A cysteine sits in a helical stretch of HxsD, a His-Xaa-Ser system protein from Mucilaginibacter sp. OK283, among leucines and aspartates and beside a β-strand. This surface is the site for a designed nanobody.

The target sequence, possibly one domain of the protein: MNKEEKIYELSGIVLRYLTKKITENLRRLYMDVDFQENNIILTAYFETEPSCIELDLLDDIVTNSMVAIADFSVEARVKLFEDFRYDEKHDDLIFAFFDETEYDYDL

The starting nanobody: DVQLVESGGGVVQPGGSLRLSCVASGYTTSFRSMGWYRQAPGKEREKVAHIYRKNIFIYADSAKGRFTISRDESKNTVYLQMNSLRPEDTAAYYCRAEDEDTSTDYWGQGTLVTVSS

Folding the sequences together gives this model.
């Protein structure tokens, strides 16, 4: 299995654990895979600083994914969406809340 | 009674590195979060980095790319690896832990970091 196929497989597993874990404050969730350390980094962009409840929901995603993905560790990083740059490179986009500023109503 | 004891502060030249440690002792409860704050002379205390539960890592913009927080769960210890230190990193660095059950904040006494040529 090549790296791209592995990333697809891992993304599909993580995606299953988003159910009931998303609030309106979560704008984007990215995944990056470090194949040298067998580590998965989930980067969560929030509109405003996340509450303890929202951090617990993110921790549920991390913990459940780690149980399902035996050969990889999983961690998360929290950022604010005001710091997001559209030219960022990530292995996969797991979740994005609809962003009207990206929608082209014209044309 | 919970005690947080910081160590690893000191004086370094710009571009140098330091590793801070914070050991929690006294009570066996788990912490919801552990991390580092700093306060420079004449400035407000600010977050530097913390770990929420075991696997959620949160860094201030000033620490991004230069500092790494890590945790040894077996020793109730959190570390802050500080690289590429700059004079503006000069501050007292405080360990903070939040109790999972009571939401009580515990603070260390601080360790001084001075970055000067």
């Amino acid at each position: 299995m090549n790296k791209e196929e592995k990333i697809y497989e891992l993304s599909g597993i993580v995606l299953r654990y988003l159910t009931k874990k998303i609030t309106e404050n979560l704008r984007r969730l990215y995944m990056d895979v470090d194949f040298q350390e067998n580590n998965i980094i989930l980067t969560a962009y929030f509109e405003t600083e996340p509450s303890c409840i929202e951090l617990d929901l993110l921790d549920d995603i991390v913990t459940n994914s780690m149980v399902a993905i035996a050969d990889f560790s999983v961690e998360a990083r929290v950022k604010l969406f005001e710091d997001f740059r559209y030219d960022e490179k990530h292995d996969d986009l797991i979740f994005a809340f609809f962003d009207e500023t990206e929608y082209d109503y014209d044309l | 009674d919970v005690q947080l004891v910081e160590s690893g502060g000191g004086v370094v030249q710009p571009g140098g590195s330091l590793r801070l440690s914070c050991v929690a002792s006294g009570y066996t409860t788990s912490f919801r979060s552990m991390g580092w704050y700093r306060q420079a002379p004449g400035k407000e205390r600010e977050k530097v980095a913390h770990i929420y539960r075991k696997n959620i890592f949160i860094y201030a913009d000033s620490a991004k790319g230069r500092f790494t927080i890590s945790r040894d769960e077996s020793k109730n210890t959190v570390y802050l690896q500080m690289n590429s230190l700059r004079p503006e990193d000069t501050a007292a660095y405080y360990c903070r832990a939040e109790d999972e059950d009571t939401s009580t904040d515990y603070w260390g006494q601080g360790t001084l970091v001075t970055v000067s040529s």

Residues are numbered sequentially along each chain, without an antibody numbering scheme. Every structure and binding change here is computed, and none is measured in the lab.

The starting design, our first baseline, binds mainly through CDR2 in the model. Its Y52, R53 and I56 face the helical stretch, where R53 forms a salt bridge with target D56. The backbones of binder N55 and F57 hydrogen-bond to the strand at target A76 and V78. Edits always refer to the binder, and each mutant is compared with the current baseline.

The first mutant carries K54R, at a CDR2 lysine with no consistent target contact. Predicted binding is essentially unchanged. The arginine finds no partner either, so the interface probably has little use for the difference. The baseline keeps its lysine.

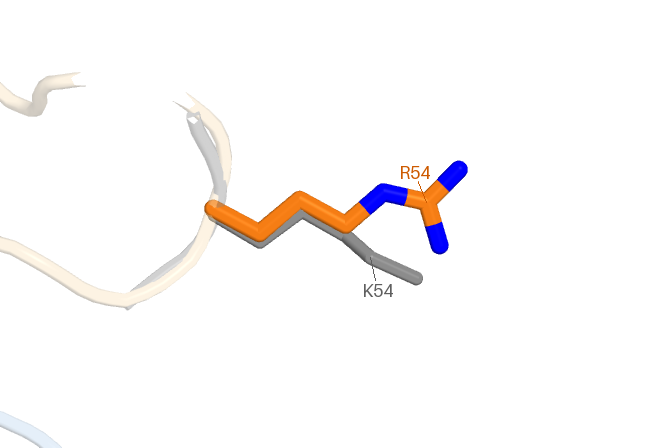
K54R, with no target residue near enough to draw; close-ups show old side chains in gray, new ones in orange and target residues in blue. In every panel, a dashed line is a polar contact in that particular model; a bond that most other predictions lack is treated as absent in the text.

Next come Y52N and F57E. The tyrosine rests against target L55 and D56 and hydrogen-bonds to the latter, while the phenylalanine lies along target E75. The pair is predicted to weaken binding severely, and the mutant cannot be placed reliably. Losing both rings, and bringing a negative charge near E75, could each contribute.

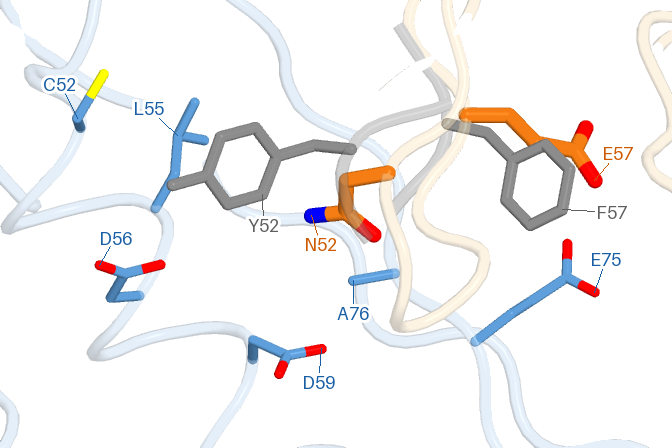
Y52N and F57E laid onto the baseline pose, with target C52, L55, D56 and E75.

Y52W changes the same tyrosine alone. It is predicted to strengthen binding. The tryptophan preserves the contacts with target L55 and D56, hydrogen bond included, and also reaches target C52. Its larger ring system probably covers more of the helix while still offering a hydrogen-bond donor. Y52W enters the baseline.

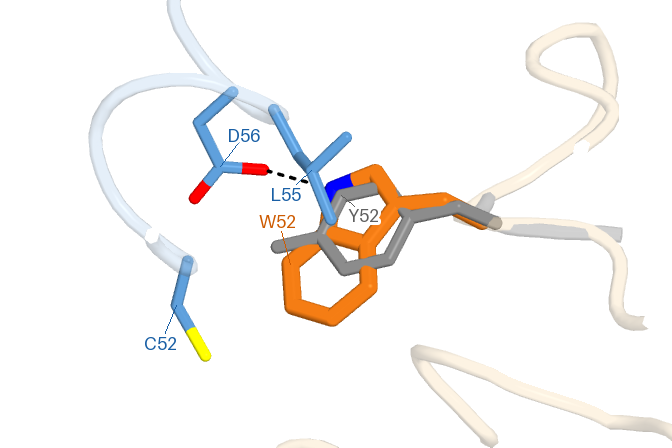
Y52W beside target C52, L55 and D56.

W52I and F57I put isoleucines in place of the tryptophan over target C52, L55 and D56 and the phenylalanine along target E75. The mutant comes out far behind in the prediction, with no dependable binding geometry. Isoleucine is hydrophobic but has neither a flat face nor a side-chain donor, so hydrophobicity alone seems insufficient in at least one of these places.

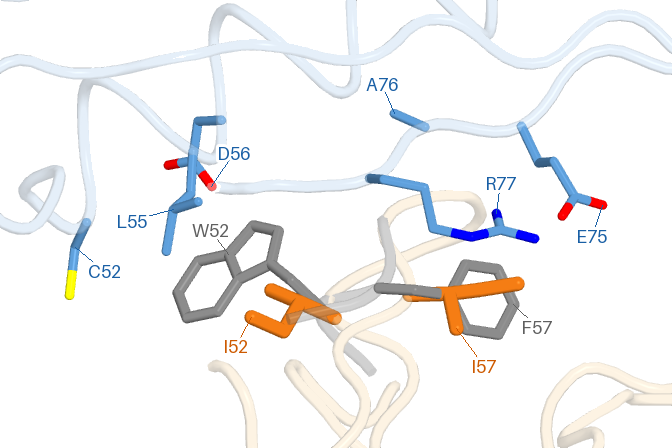
W52I and F57I, with target C52, L55, D56 and E75.

I56N alters an isoleucine that nestles among target L58, D59 and V62. This single edit is predicted to diminish binding greatly. The nanobody adopts a different pose, in which the asparagine hydrogen-bonds to target R77. A polar amide is presumably a poor match for the original, largely nonpolar patch.

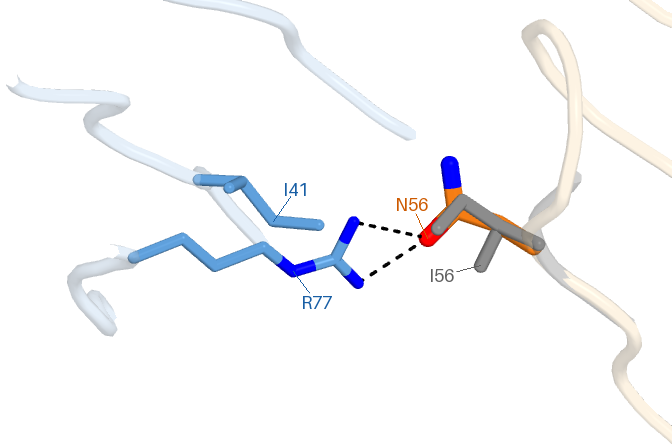
I56N with target I41 and R77, the old binder laid onto the new pose.

In the mutant with N55E and F57Q, the outgoing asparagine touches target V62 and E75, and the phenylalanine also touches E75. Predicted binding weakens. The backbone bonds to the strand survive, the glutamine hydrogen-bonds to E75, and the glutamate reaches target M66. However, that glutamate also lies near the like charge of E75. Repulsion, loss of the ring or both may outweigh the gains.

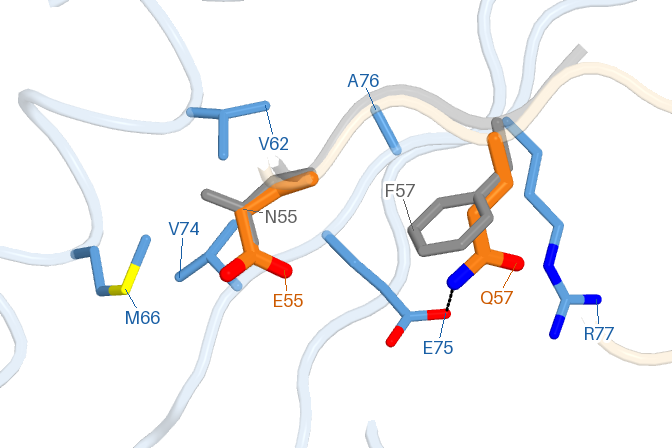
N55E and F57Q among target V62, M66, E75 and A76.

W52I is now paired with F57N, again replacing the rings that meet the cysteine's helix and target E75. The prediction puts this mutant far behind and yields no trustworthy pose. All the mutants lacking both rings have fared alike, though they cannot show which ring matters more.

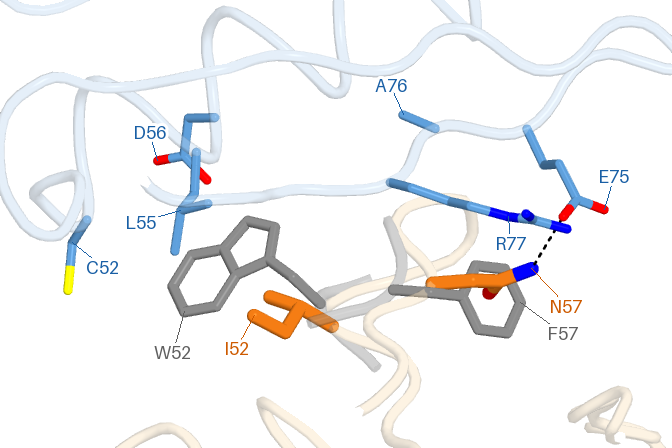
W52I and F57N, with target C52, L55, D56 and E75.

I58V and Y59D lie farther along CDR2, where the isoleucine contacts target V78 and the tyrosine only grazes it. Together they are predicted to boost binding. Their own contacts hardly change, but binder F57 now meets target R77, and binder I69 gains a hydrogen bond to R77 involving backbone. Smaller side chains may let the nanobody settle closer to the strand, although neither edit can be credited alone. Both join the baseline.

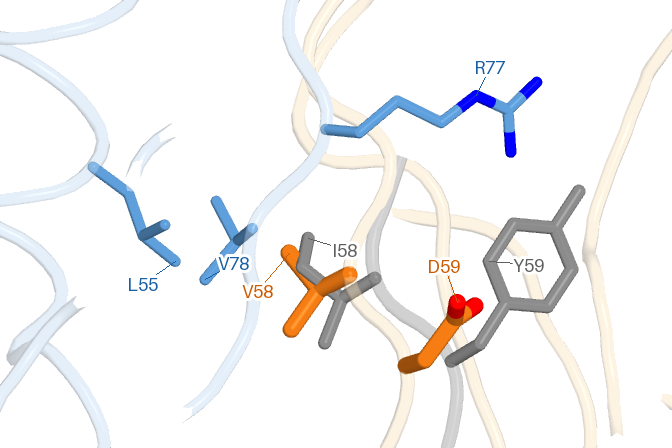
I58V and Y59D near target L55, R77 and V78.

F57I and D59T replace the ring lying against target E75 and R77 and the aspartate at the fringe of target V78. This mutant comes out behind in the prediction. Isoleucine keeps the backbone bonds but loses the contacts with E75 and R77, and the I69 bond disappears. Threonine remains peripheral, so the missing ring is the likelier cause, though it is not isolated.

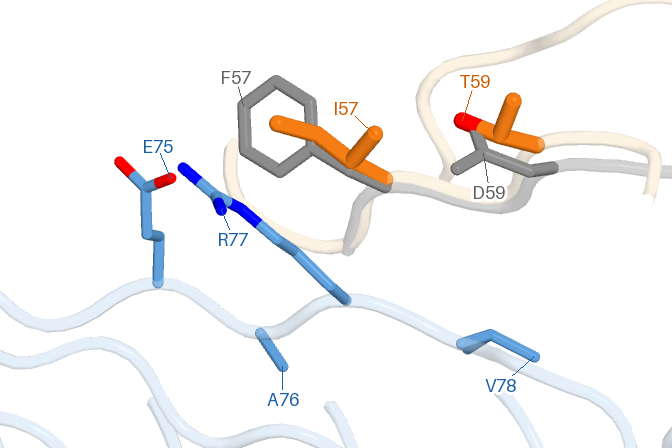
F57I and D59T along target E75, A76, R77 and V78.

I56V shortens the side chain among target L58, D59 and V62, while F57Y adds a hydroxyl to the ring against target E75 and R77. A large loss of binding is predicted, and the pose becomes uncertain. Either a poorly filled patch or an awkward hydroxyl could be responsible.

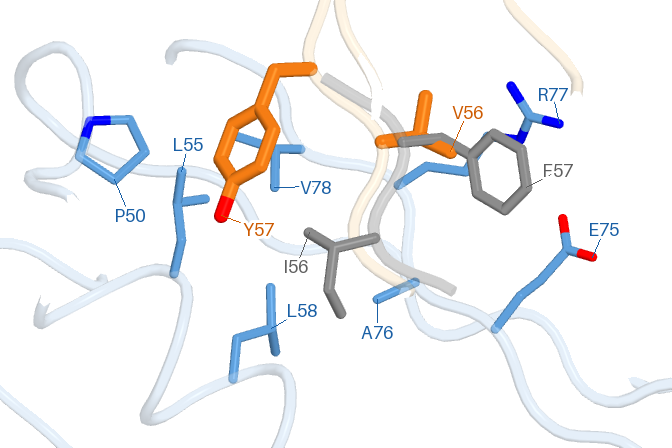
I56V and F57Y laid onto the baseline pose, with target L55, L58, E75 and R77.

F57Y by itself changes only the ring against target E75 and R77. Predicted binding holds steady, and the baseline retains phenylalanine. Tyrosine reproduces the same contacts and backbone bonds. This points to I56V as the main liability in the previous mutant, suggesting that even one methyl group matters there.

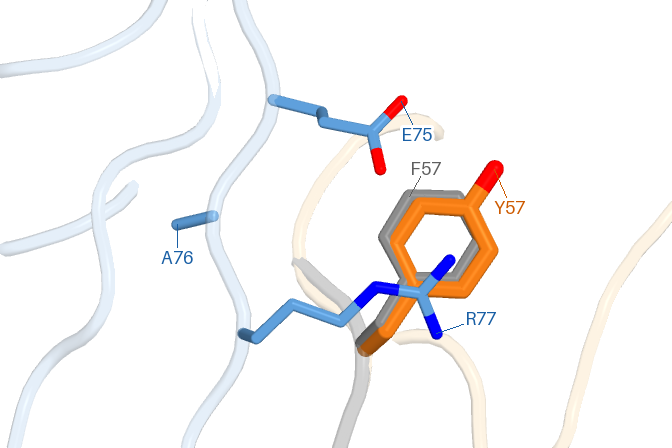
F57Y beside target E75, A76 and R77.

I56A and V58F shrink the residue among target L58, D59 and V62 and enlarge the one touching target V78. The combination is predicted to weaken binding drastically, leaving no credible placement. Alanine probably underfills the patch, as valine seems to, and the phenylalanine may add crowding.

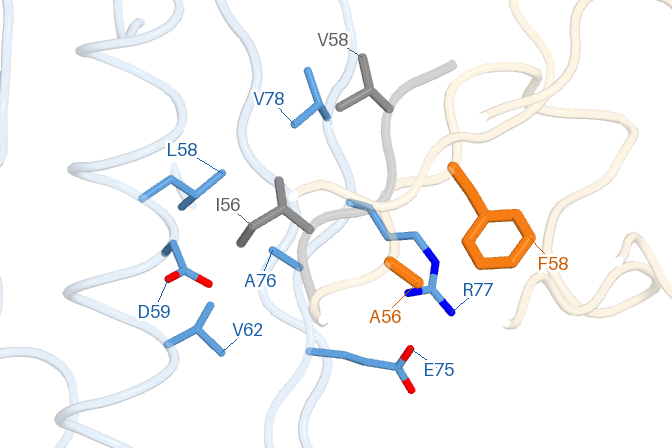
I56A and V58F, with target L58, D59, V62 and V78.

D59Q removes the charge from the binder aspartate that skims target V78. The prediction is about level, and the aspartate stays. Glutamine is just as peripheral, and binder I69 loses its bond to target R77. Neither that bond nor the negative charge appears essential in this baseline.

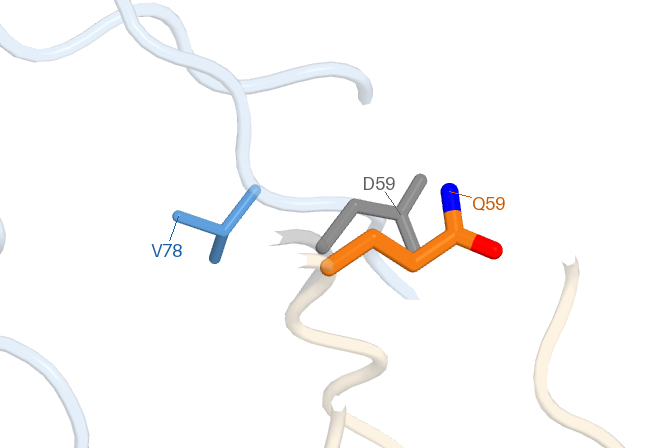
D59Q next to target V78.

N55T and D59V change the asparagine against target V62 and the same outlying aspartate. They are predicted to diminish binding. The threonine keeps the backbone bond to target A76 and hydrogen-bonds to target D59, and binder K64 gains a salt bridge with target D83. The valine has no lasting contact, and the I69 bond is lost. These contacts do not clearly explain the decline.

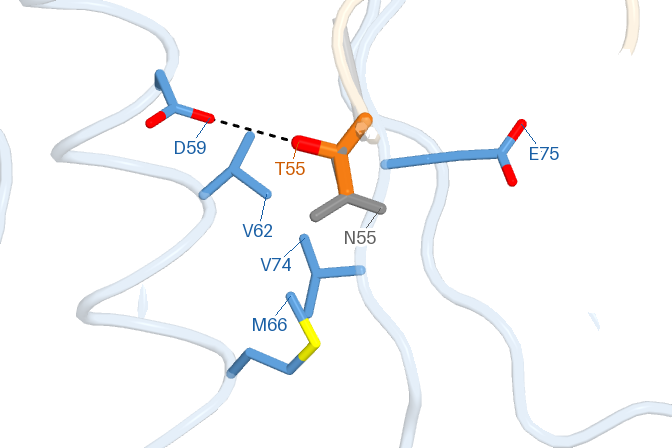
N55T with target D59, V62, M66 and E75.

N55Y and I56L alter neighbors, the asparagine on target V62 and the isoleucine among target L58, D59 and V62. The mutant comes out ahead in the prediction. Tyrosine spreads across target V62, T63 and M66, while leucine touches target L55, L58, D59 and A76. Binder V58 also reaches target L55, binder D59 forms a backbone bond with target V78, and framework D61 hydrogen-bonds to target E49. Broader nonpolar coverage and longer strand pairing plausibly explain the joint gain. Both edits pass into the baseline.

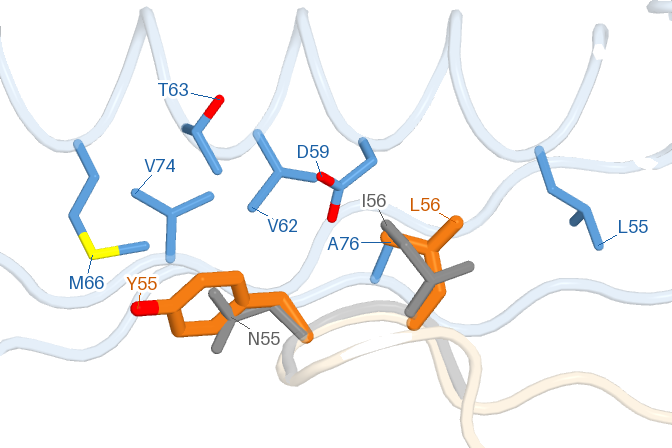
N55Y and I56L among target L55, V62, T63, M66 and A76.

Y55I and F57V exchange the rings on target V62, T63 and M66 and on target E75 for branched aliphatic side chains. Predicted binding falls steeply. The pose shifts: isoleucine moves to target L58 and D59, valine touches target V78, and both positions lose their backbone bonds. Binder L56 leaves its helical patch. The rings may help hold CDR2 in register with the strand.

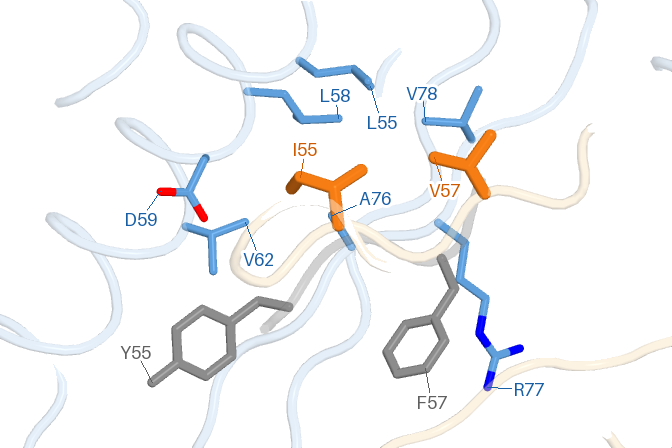
Y55I and F57V, with target L58, D59, V62 and V78.

V58L and D59E lengthen the valine against target L55 and V78 and the aspartate whose backbone pairs with V78. The edits are predicted to weaken binding. The leucine keeps the valine's partners, but the glutamate loses the backbone bond. Binder D61 parts from target E49 and L80 and approaches the like charge of target D83. Extra bulk may pry this end of the interface open.

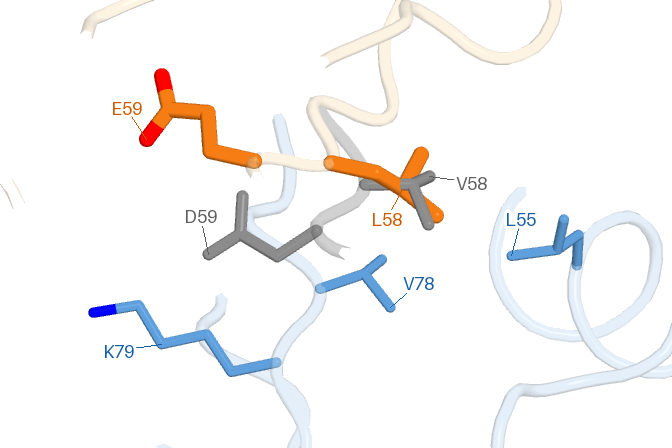
V58L and D59E beside target L55, V78 and K79.

L56V and V58I trim the leucine among target L55, L58, D59 and A76 and extend the valine against target L55 and V78. The prediction places this mutant far behind, without a convincing pose. Isoleucine at 58 was accommodated in earlier baselines, so suspicion falls again on valine at 56, although the edits are not separated.

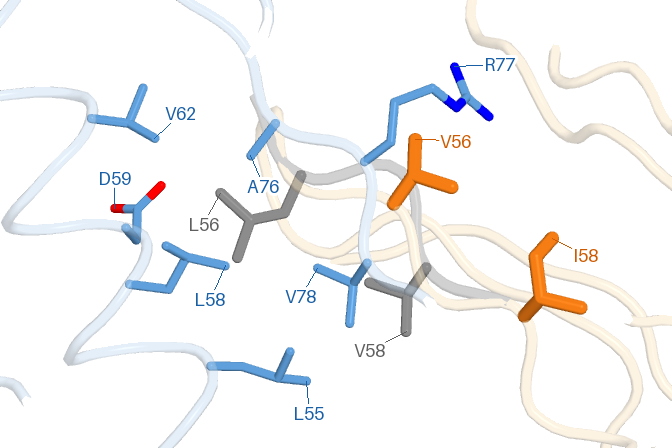
L56V and V58I laid onto the baseline pose, with target L55, L58, D59, A76 and V78.

The best design overall carries Y52W, N55Y, I56L, I58V and Y59D. It has a confidently modelled interface and is predicted to bind far better than the starting nanobody.

Its sequence: DVQLVESGGGVVQPGGSLRLSCVASGYTTSFRSMGWYRQAPGKEREKVAHIWRKYLFVDADSAKGRFTISRDESKNTVYLQMNSLRPEDTAAYYCRAEDEDTSTDYWGQGTLVTVSS

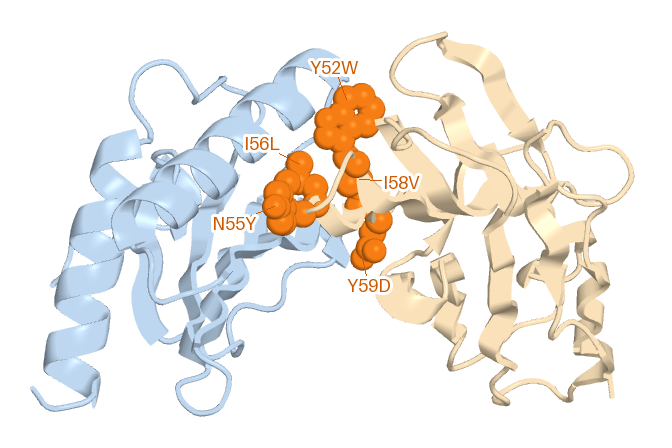
The final complex, with the target in pale blue, the binder in pale orange and side chains that differ from the start as orange spheres.

For this target, the predictions favor a CDR2 that pairs its backbone with target A76 and V78 while covering the adjacent helical surface. Binder position 52 does best with tryptophan, which reaches target C52 and L55 and hydrogen-bonds to target D56, also the salt-bridge partner of binder R53. Position 56 calls for leucine or isoleucine against target L58 and its neighbors, and position 57 for phenylalanine or tyrosine along target E75. Tyrosine at 55, covering target V62, T63 and M66, is favored in combination with leucine at 56. Compact valine and aspartate at 58 and 59 suit the strand pairing, while position 54 accepts lysine or arginine.

The predictions argue against short or polar side chains at 56, against stripping the aromatic rings from CDR2, and against enlarging 58 and 59 together. An acidic residue near target E75 is also suspect, and an added hydrogen bond or salt bridge does not by itself ensure better predicted binding.